# Antibody Fv variants against an Actinomycetes acyl carrier protein

Target, acyl carrier protein (residues cited without a prefix): MTPQKARELAALSLEMVAPNIDTARVGWDADLREDLGLDSLDFLSFVEGLSDESGLRIEEDDYPELFTLNGCVAYLTRQA

Starting Fv (heavy chain H: and light chain L:, each numbered sequentially): VH: QVQLQESGPGLVAPSQSLSITCTVSGFSLSSYGVNWVRQPPGKGLEWLGMIVSDGTTRYNSALKSRLSISKDNSKSQVFLKMNSLHTDDTARYYCARGLGADKAYWGQGTTLTVSS VL: DIVLTQSPASLSASVGETVTITCRASGNILKYLAWYQQKQGKSPQLLVYSASYLEDGVPSRFSGSGSGTQYSLKINSLQPEDFGSYYCQHNLFLPRTFGGGTKLEIK

This is the structural model for those sequences.
């Protein structure tokens, strides 16, 4: 998908699990768990949202790239 | 460039309180979290707690009754307070960003000695 | 709380040898495990995150592996600069916890 669509999807998926986070002001290289406070269930729900909206099967070995919004964008963009 | 630097009193008497400041640069505390970790002399590392970007705190449950973490985003400072000090609290105290994550940054640490 | 048990607690090896350090978790940590190196008097430095991902700038002679409750750090072709202490750390649950450490001494 395009980088613009990947950014929109990543932001929407984060907002669905953490509605108090303003993705226009969050650090896109910040770690979702260590910096933004998602617990491990929140992170798994975030990944499930990314998988559902992108149609991609996301493997556990891919999770470390998905710890940041910018990592998600790179992942989604590469999966063209 | 991301940097963290701890500063504290060095020497404190038992039963008193500790206050250590972590001063950060190269990133915003409104966007990133900070962890506190200590290391007694010749011993291993112990996680004390963290404050995340929105100001939510998490504490090591064994120390929770004595710990308080706070921050001032405008001063780029994170504060660790610990009450009722024991000689066992003698350690090097670190602040760190990204603990266990891809880009981990640690301060150089500051030594606290608790002695009468 | 997750307890991480490192072994061995200390290790002596010669330059050029391959060594393996292990970290056993008291419960499944789903590869949420990091390895640090700490030189005497210095801050810990990240080597590996997420069990097997090498941090940028870390020599390729270091590698991490494992899943579930069992993890290891391998150092191939040991160099003089590799001596120091090594710690595993988990970040799946709160509190974050560290292993007891492994002191690596070069013969």
């Amino acid at each position: 998908m395009t980088p613009q669509k990947a950014r929109e999807l990543a932001a929407l998926s984060l907002e669905m699990v953490a509605p108090n986070i303003d993705t226009a002001r969050v650090g896109w290289d910040a770690d979702l768990r260590e910096d933004l406070g998602l617990d491990s269930l929140d992170f798994l729900s975030f990944v499930e949202g990314l998988s559902d909206e992108s149609g991609l099967r996301i493997e556990e070995d891919d999770y470390p790239e998905l710890f940041t919004l910018n990592g998600c964008v790179a992942y989604l963009t590469r999966q063209a | 460039q991301v940097q963290l630097q701890e500063s504290g009193p060095g020497l404190v008497a038992p039963s008193q309180s500790l206050s250590i400041t972590c001063t950060v640069s190269g990133f915003s505390l409104s966007s990133y979290g900070v962890n506190w970790v200590r290391q007694p002399p010749g011993k291993g590392l112990e996680w004390l707690g963290m404050i995340v970007s929105d100001g939510t705190t998490r504490y090591n449950s064994a120390l929770k009754s004595r710990l308080s973490i706070s921050k001032d985003n405008s001063k780029s400072q994170v504060f660790l307070k610990m009450n009722s000090l024991h000689t066992d609290d003698t350690a090097r105290y670190y602040c760190a960003r990204g603990l266990g994550a891809d880009k981990a940054y640690w301060g150089q640490g500051t030594t606290l000695t608790v002695s009468s | 709380d997750i307890v991480l048990t490192q072994s061995p607690a200390s290790l002596s090896a010669s330059v050029g040898e391959t060594v393996t350090i292990t970290c056993r978790a008291s419960g499944n940590i789903l590869k949420y495990l990091a390895w640090y190196q700490q030189k005497q008097g210095k801050s810990p430095q990240l080597l590996v995150y997420s069990a097997s991902y090498l941090e940028d700038g870390v020599p390729s002679r270091f590698s991490g592996s494992g899943s579930g409750t069992q993890y290891s750090l391998k150092i191939n072709s040991l160099q003089p600069e590799d001596f120091g202490s090594y710690y595993c750390q988990h970040n799946l649950f709160l509190p974050r916890t560290f292993g007891g450490g492994t002191k690596l001494e070069i013969k």

All structures and changes in binding are computed predictions, not measurements.

## 1. H:Ala101→Ser

H:Ala101, in CDR-H3, rests against Asp31. The mutation is predicted to be strongly deleterious. No reliable binding pose emerges, so contacts cannot explain why one added hydroxyl costs so much.

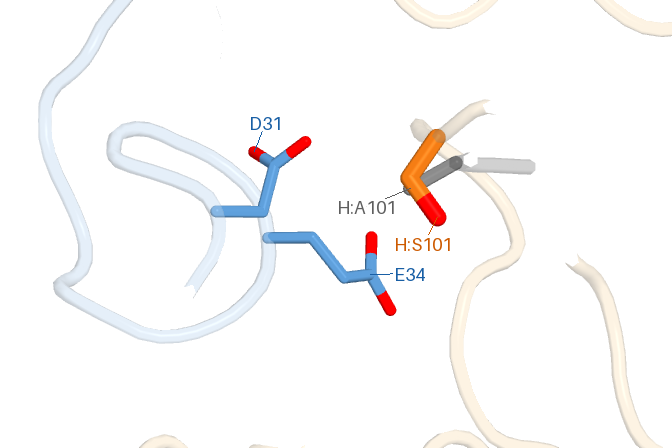
H:Ala101→Ser near Asp31 and Glu34, with the old side chain gray, the new one orange and target residues blue. In every panel, a dashed line is a polar contact in that particular model; the text goes by what most predictions agree on, which may be fewer bonds.

## 2. H:Gly100→Asn

The neighboring H:Gly100 makes no consistent target contact. Asparagine here is predicted to be highly deleterious, leaving the pose uncertain. The loop may rely on glycine's flexibility or small size.

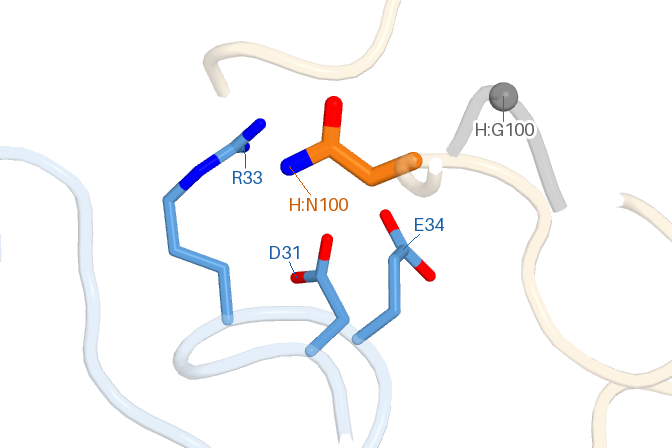
H:Gly100→Asn, overlaid on the earlier design's pose, with Asp31, Arg33 and Glu34.

## 3. H:Gly33→Arg

In CDR-H1, the backbone of H:Gly33 hydrogen-bonds to Asp35. Arginine is predicted to be severely deleterious, and the complex cannot be modelled reliably. Although its charge complements this acidic patch, a backbone so close to the target probably leaves little room for a side chain.

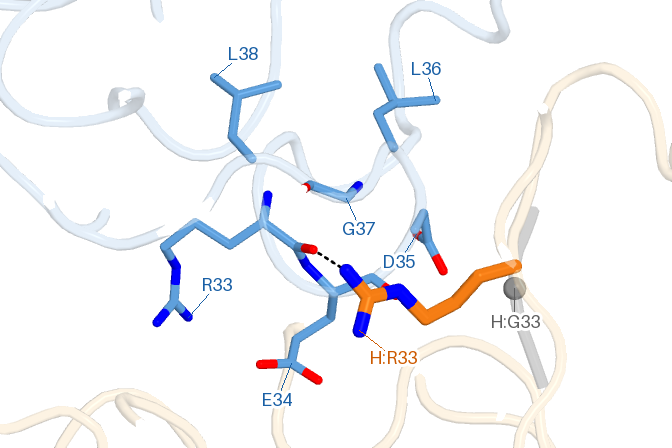
H:Gly33→Arg beside the target stretch from Arg33 to Leu38.

## 4. L:Leu30→Val + L:Leu92→Trp

L:Leu30 in CDR-L1 grazes Glu60, while L:Leu92 in CDR-L3 forms a backbone hydrogen bond to Ser40. The pair is predicted to be beneficial and is carried forward.

L:Val30 still grazes Glu60. L:Trp92 keeps the bond and adds packing against Ser40 and Leu44, though H:Ala101 loosens from Asp31. The broad indole plausibly covers more hydrophobic helix surface, but neither mutation is tested alone.

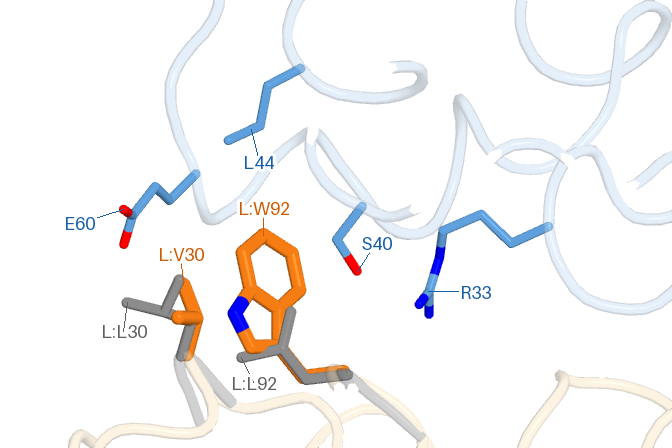
L:Leu30→Val + L:Leu92→Trp with Arg33, Ser40, Leu44 and Glu60.

## 5. H:Arg97→Thr

H:Arg97, at the base of CDR-H3, only brushes Asp35. Its replacement is predicted to be neutral and is not kept. Threonine has no stable target contact, while L:Tyr32 gains a hydrogen bond to Asp31 and L:Trp92 engages Arg33. The arginine's charge appears dispensable.

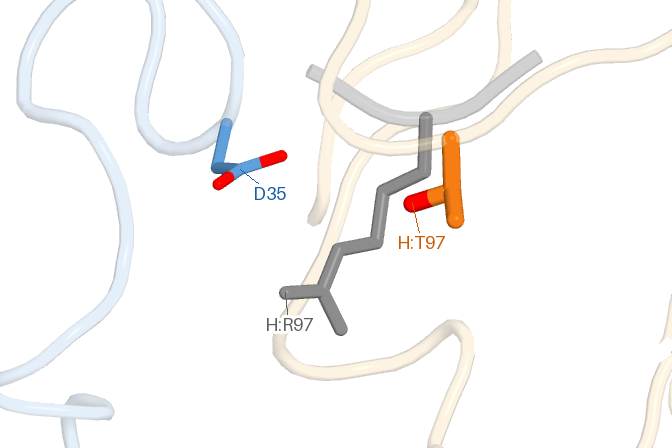
H:Arg97→Thr near Asp35.

## 6. H:Ser31→Ile

H:Ser31 in CDR-H1 lightly touches Arg25, Gly27, Ala30, Asp35 and Leu36. Isoleucine is predicted to be strongly beneficial and joins the best design so far.

Its own contacts remain just as light. Elsewhere, H:Ala101 packs against Asp31 again, L:Val30 against Tyr63 and L:Lys31 against Pro64. The branched side chain may help seat the whole Fv, but local contacts do not explain the size of the gain.

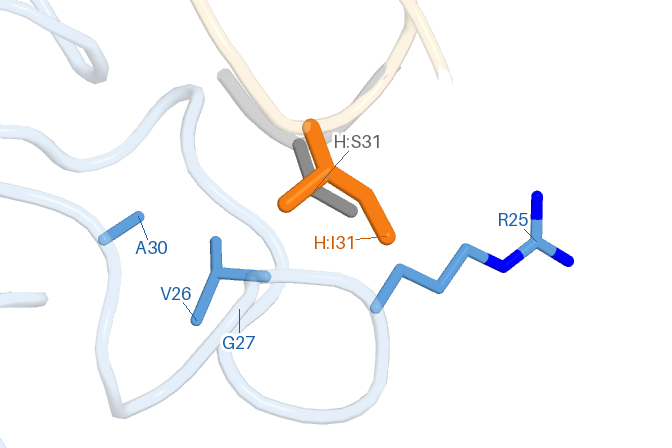
H:Ser31→Ile with Arg25, Val26, Gly27 and Ala30.

## 7. H:Val52→Phe

H:Val52 in CDR-H2 lies against Asp35, Leu36 and Gly37. Relative to the best design so far, phenylalanine is predicted to be deleterious. The ring trades Leu36 for Glu34, and packing is lost between L:Asn91 and Glu34 and between L:Lys31 and Pro64. Compact valine probably fits this turn more closely.

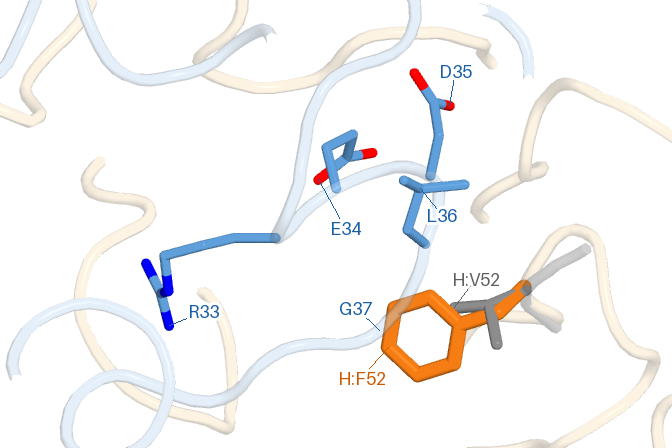
H:Val52→Phe beside the target stretch from Arg33 to Gly37.

## 8. L:Tyr32→Phe

L:Tyr32 in CDR-L1 hydrogen-bonds to Asp31 and packs against Arg33 and Phe67. Removing its hydroxyl is predicted to be beneficial, and the mutation is retained.

L:Phe32 gives up the bond but adds Phe43 and Tyr63 to its partners, suggesting that a nonpolar ring settles better into this aromatic cluster. L:Tyr53 gains a hydrogen bond to the Asp61 backbone, while the three packing contacts gained in candidate 6 recede.

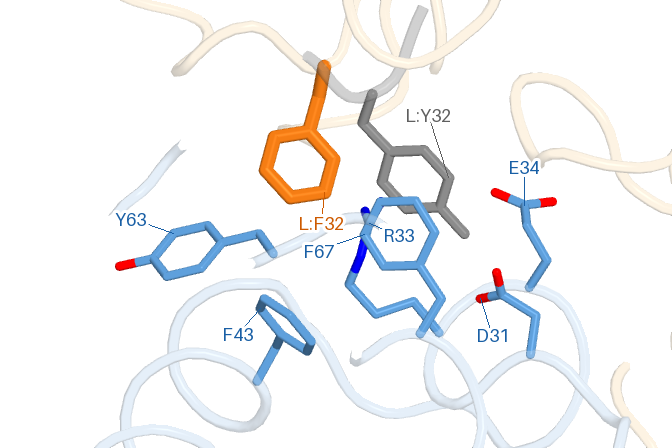
L:Tyr32→Phe with Asp31, Arg33, Glu34, Phe43, Tyr63 and Phe67.

## 9. H:Gly100→Asn + H:Ala101→Ser

In the best design so far, H:Gly100 has no lasting target contact and H:Ala101 skims Asp31 and Glu34. Together, the mutations are predicted to be deleterious.

H:Asn100 packs against Glu34 and bonds to it through its backbone, while H:Ser101 skims only Asp31. However, H:Met50 loses Glu34, and H:Val52 loses Asp35 and Leu36. The new CDR-H3 contacts may come at the expense of CDR-H2.

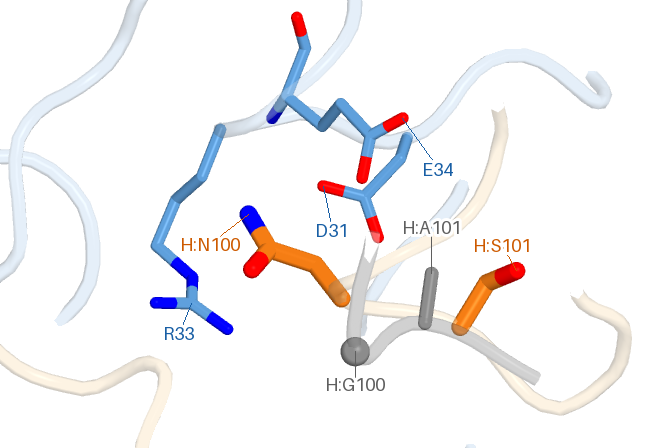
H:Gly100→Asn + H:Ala101→Ser with Asp31, Arg33 and Glu34.

## 10. H:Asn35→Met + L:Arg96→Ala

Both original residues hold Glu34: H:Asn35 by a hydrogen bond, and L:Arg96 by a salt bridge, despite sitting near the like-charged Arg33. This candidate is predicted to be strongly deleterious.

H:Met35 merely packs against Glu34, and L:Ala96 loses steady contact. The L:Tyr53–Asp61 and L:Trp92–Ser40 bonds also disappear, although L:Val30 reaches Tyr63 and L:Trp92 reaches Phe43. Stripping two polar partners from the carboxylate is the likely cost, but their shares cannot be separated.

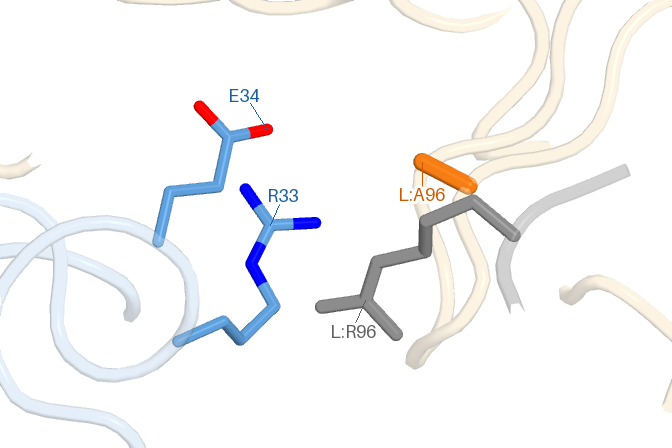
L:Arg96→Ala with Arg33 and Glu34.

## 11. H:Val52→Phe

With L:Phe32 now present, H:Val52 still contacts Asp35, Leu36 and Gly37. The mutation is again predicted to be deleterious. Phenylalanine makes the same exchange of Leu36 for Glu34, this time without losses elsewhere, pointing to a poor local fit.

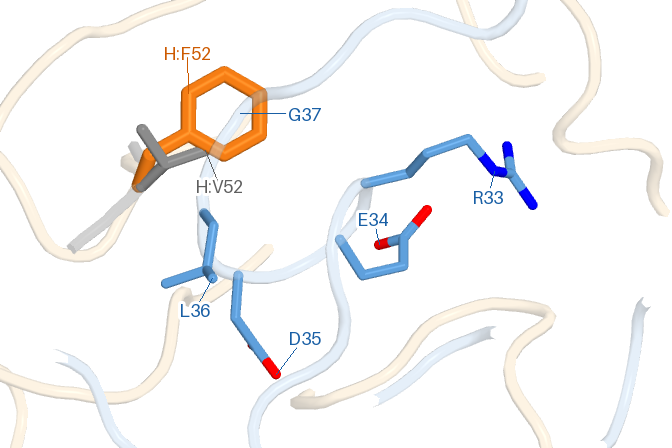
H:Val52→Phe with Arg33, Glu34, Asp35, Leu36 and Gly37.

## 12. H:Gly100→Asn

H:Gly100, still without a steady partner, is now mutated alone in the best design so far. The change is predicted to be deleterious, though less so than in candidate 2. Asparagine only grazes Glu34 and Phe67, and H:Val52 loses Leu36, consistent with a side chain here disturbing nearby packing.

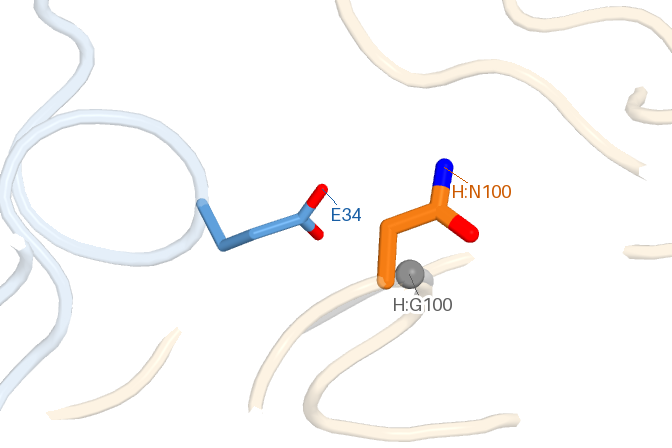
H:Gly100→Asn near Glu34.

## 13. H:Ala101→Ser + L:Arg96→Lys

H:Ala101 lightly touches Asp31 and Glu34, and L:Arg96 pairs with Glu34 close to Arg33. The combination is predicted to be neutral and is not adopted.

H:Ser101 hydrogen-bonds to Asp31, and L:Lys96 preserves the salt bridge without the close approach to Arg33. L:Trp92 gains a backbone bond to Arg33, while H:Val52 loses Leu36. Lysine appears to supply the needed charge, and the contrast with candidate 1 suggests that serine's effect depends on context.

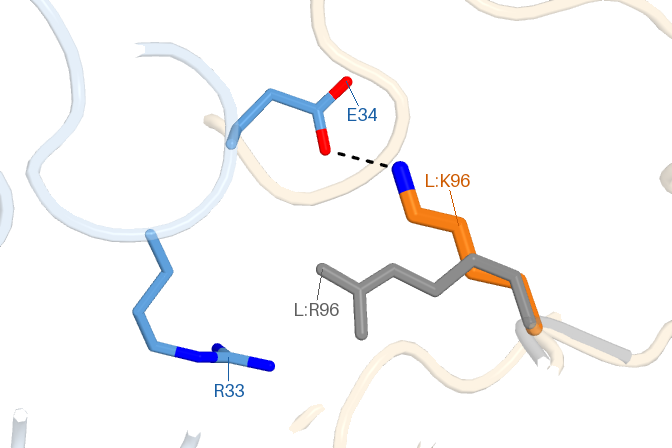
L:Arg96→Lys with Arg33 and Glu34.

## 14. H:Val52→His + L:Trp92→Leu

H:Val52 covers Asp35 through Gly37, while L:Trp92 bonds to Ser40 and packs against it and Leu44. Changing both is predicted to be highly deleterious.

H:His52 hydrogen-bonds to the Glu34 backbone but packs only against Gly37. L:Leu92 keeps Ser40 and loses Leu44. H:Ala101 regains packing on Asp31, which apparently cannot offset the reduced nonpolar contact at both sites. Either mutation could dominate.

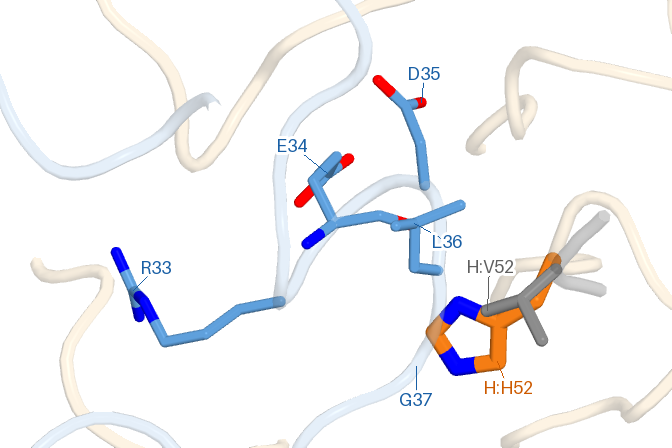
H:Val52→His beside the target stretch from Arg33 to Gly37.

## 15. H:Gly33→Asn + L:Lys31→Asn

H:Gly33 makes its backbone bond to Asp35, and L:Lys31 forms a salt bridge with Asp61. The pair is predicted to be severely deleterious, yielding no dependable pose. Crowding at H:33, as suspected in candidate 3, and removal of the lysine's charge could each contribute.

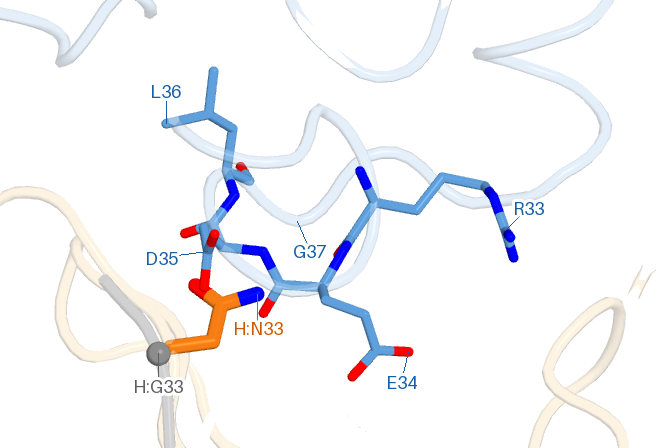
H:Gly33→Asn, overlaid on the earlier design's pose, with Arg33 through Gly37.

## Final design and target preferences

The best design overall is candidate 8, carrying H:Ser31→Ile + L:Leu30→Val + L:Leu92→Trp + L:Tyr32→Phe. Its interface is confidently modelled, and it is predicted to bind far better than the starting Fv.

Final sequence: VH: QVQLQESGPGLVAPSQSLSITCTVSGFSLSIYGVNWVRQPPGKGLEWLGMIVSDGTTRYNSALKSRLSISKDNSKSQVFLKMNSLHTDDTARYYCARGLGADKAYWGQGTTLTVSS VL: DIVLTQSPASLSASVGETVTITCRASGNIVKFLAWYQQKQGKSPQLLVYSASYLEDGVPSRFSGSGSGTQYSLKINSLQPEDFGSYYCQHNWFLPRTFGGGTKLEIK

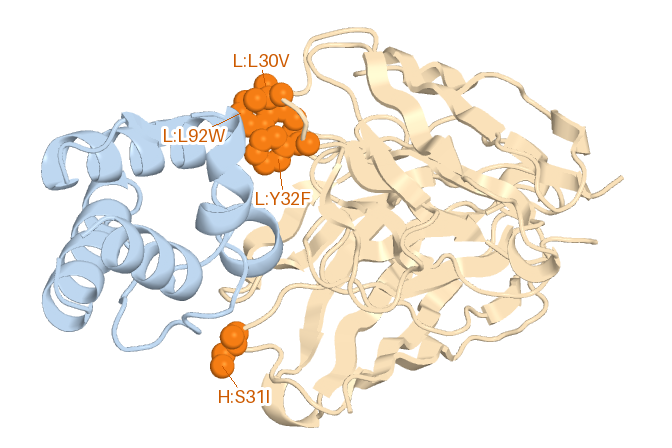
The final complex, with the target pale blue, the Fv pale orange and mutated side chains as orange spheres.

Around Glu34 through Gly37, the predictions favor a close fit with polar anchors. Glu34 is held by a hydrogen-bonding side chain at H:35 and a positive one at L:96. Asp35 bonds to H:Gly33 and H:Ser53, with compact H:Val52 packed alongside and isoleucine preferred over serine at nearby H:31.

On the neighboring helices, the predictions favor aromatic packing: phenylalanine at L:32 against Arg33, Phe43, Tyr63 and Phe67, and probably tryptophan at L:92 over Ser40 and Leu44. L:Lys31 and L:Tyr53 secure Asp61 in the model.

They disfavor replacing the glycines at H:33 and H:100, placing a ring at H:52, and removing both polar partners of Glu34. An added hydrogen bond seems a poor trade when it displaces existing packing.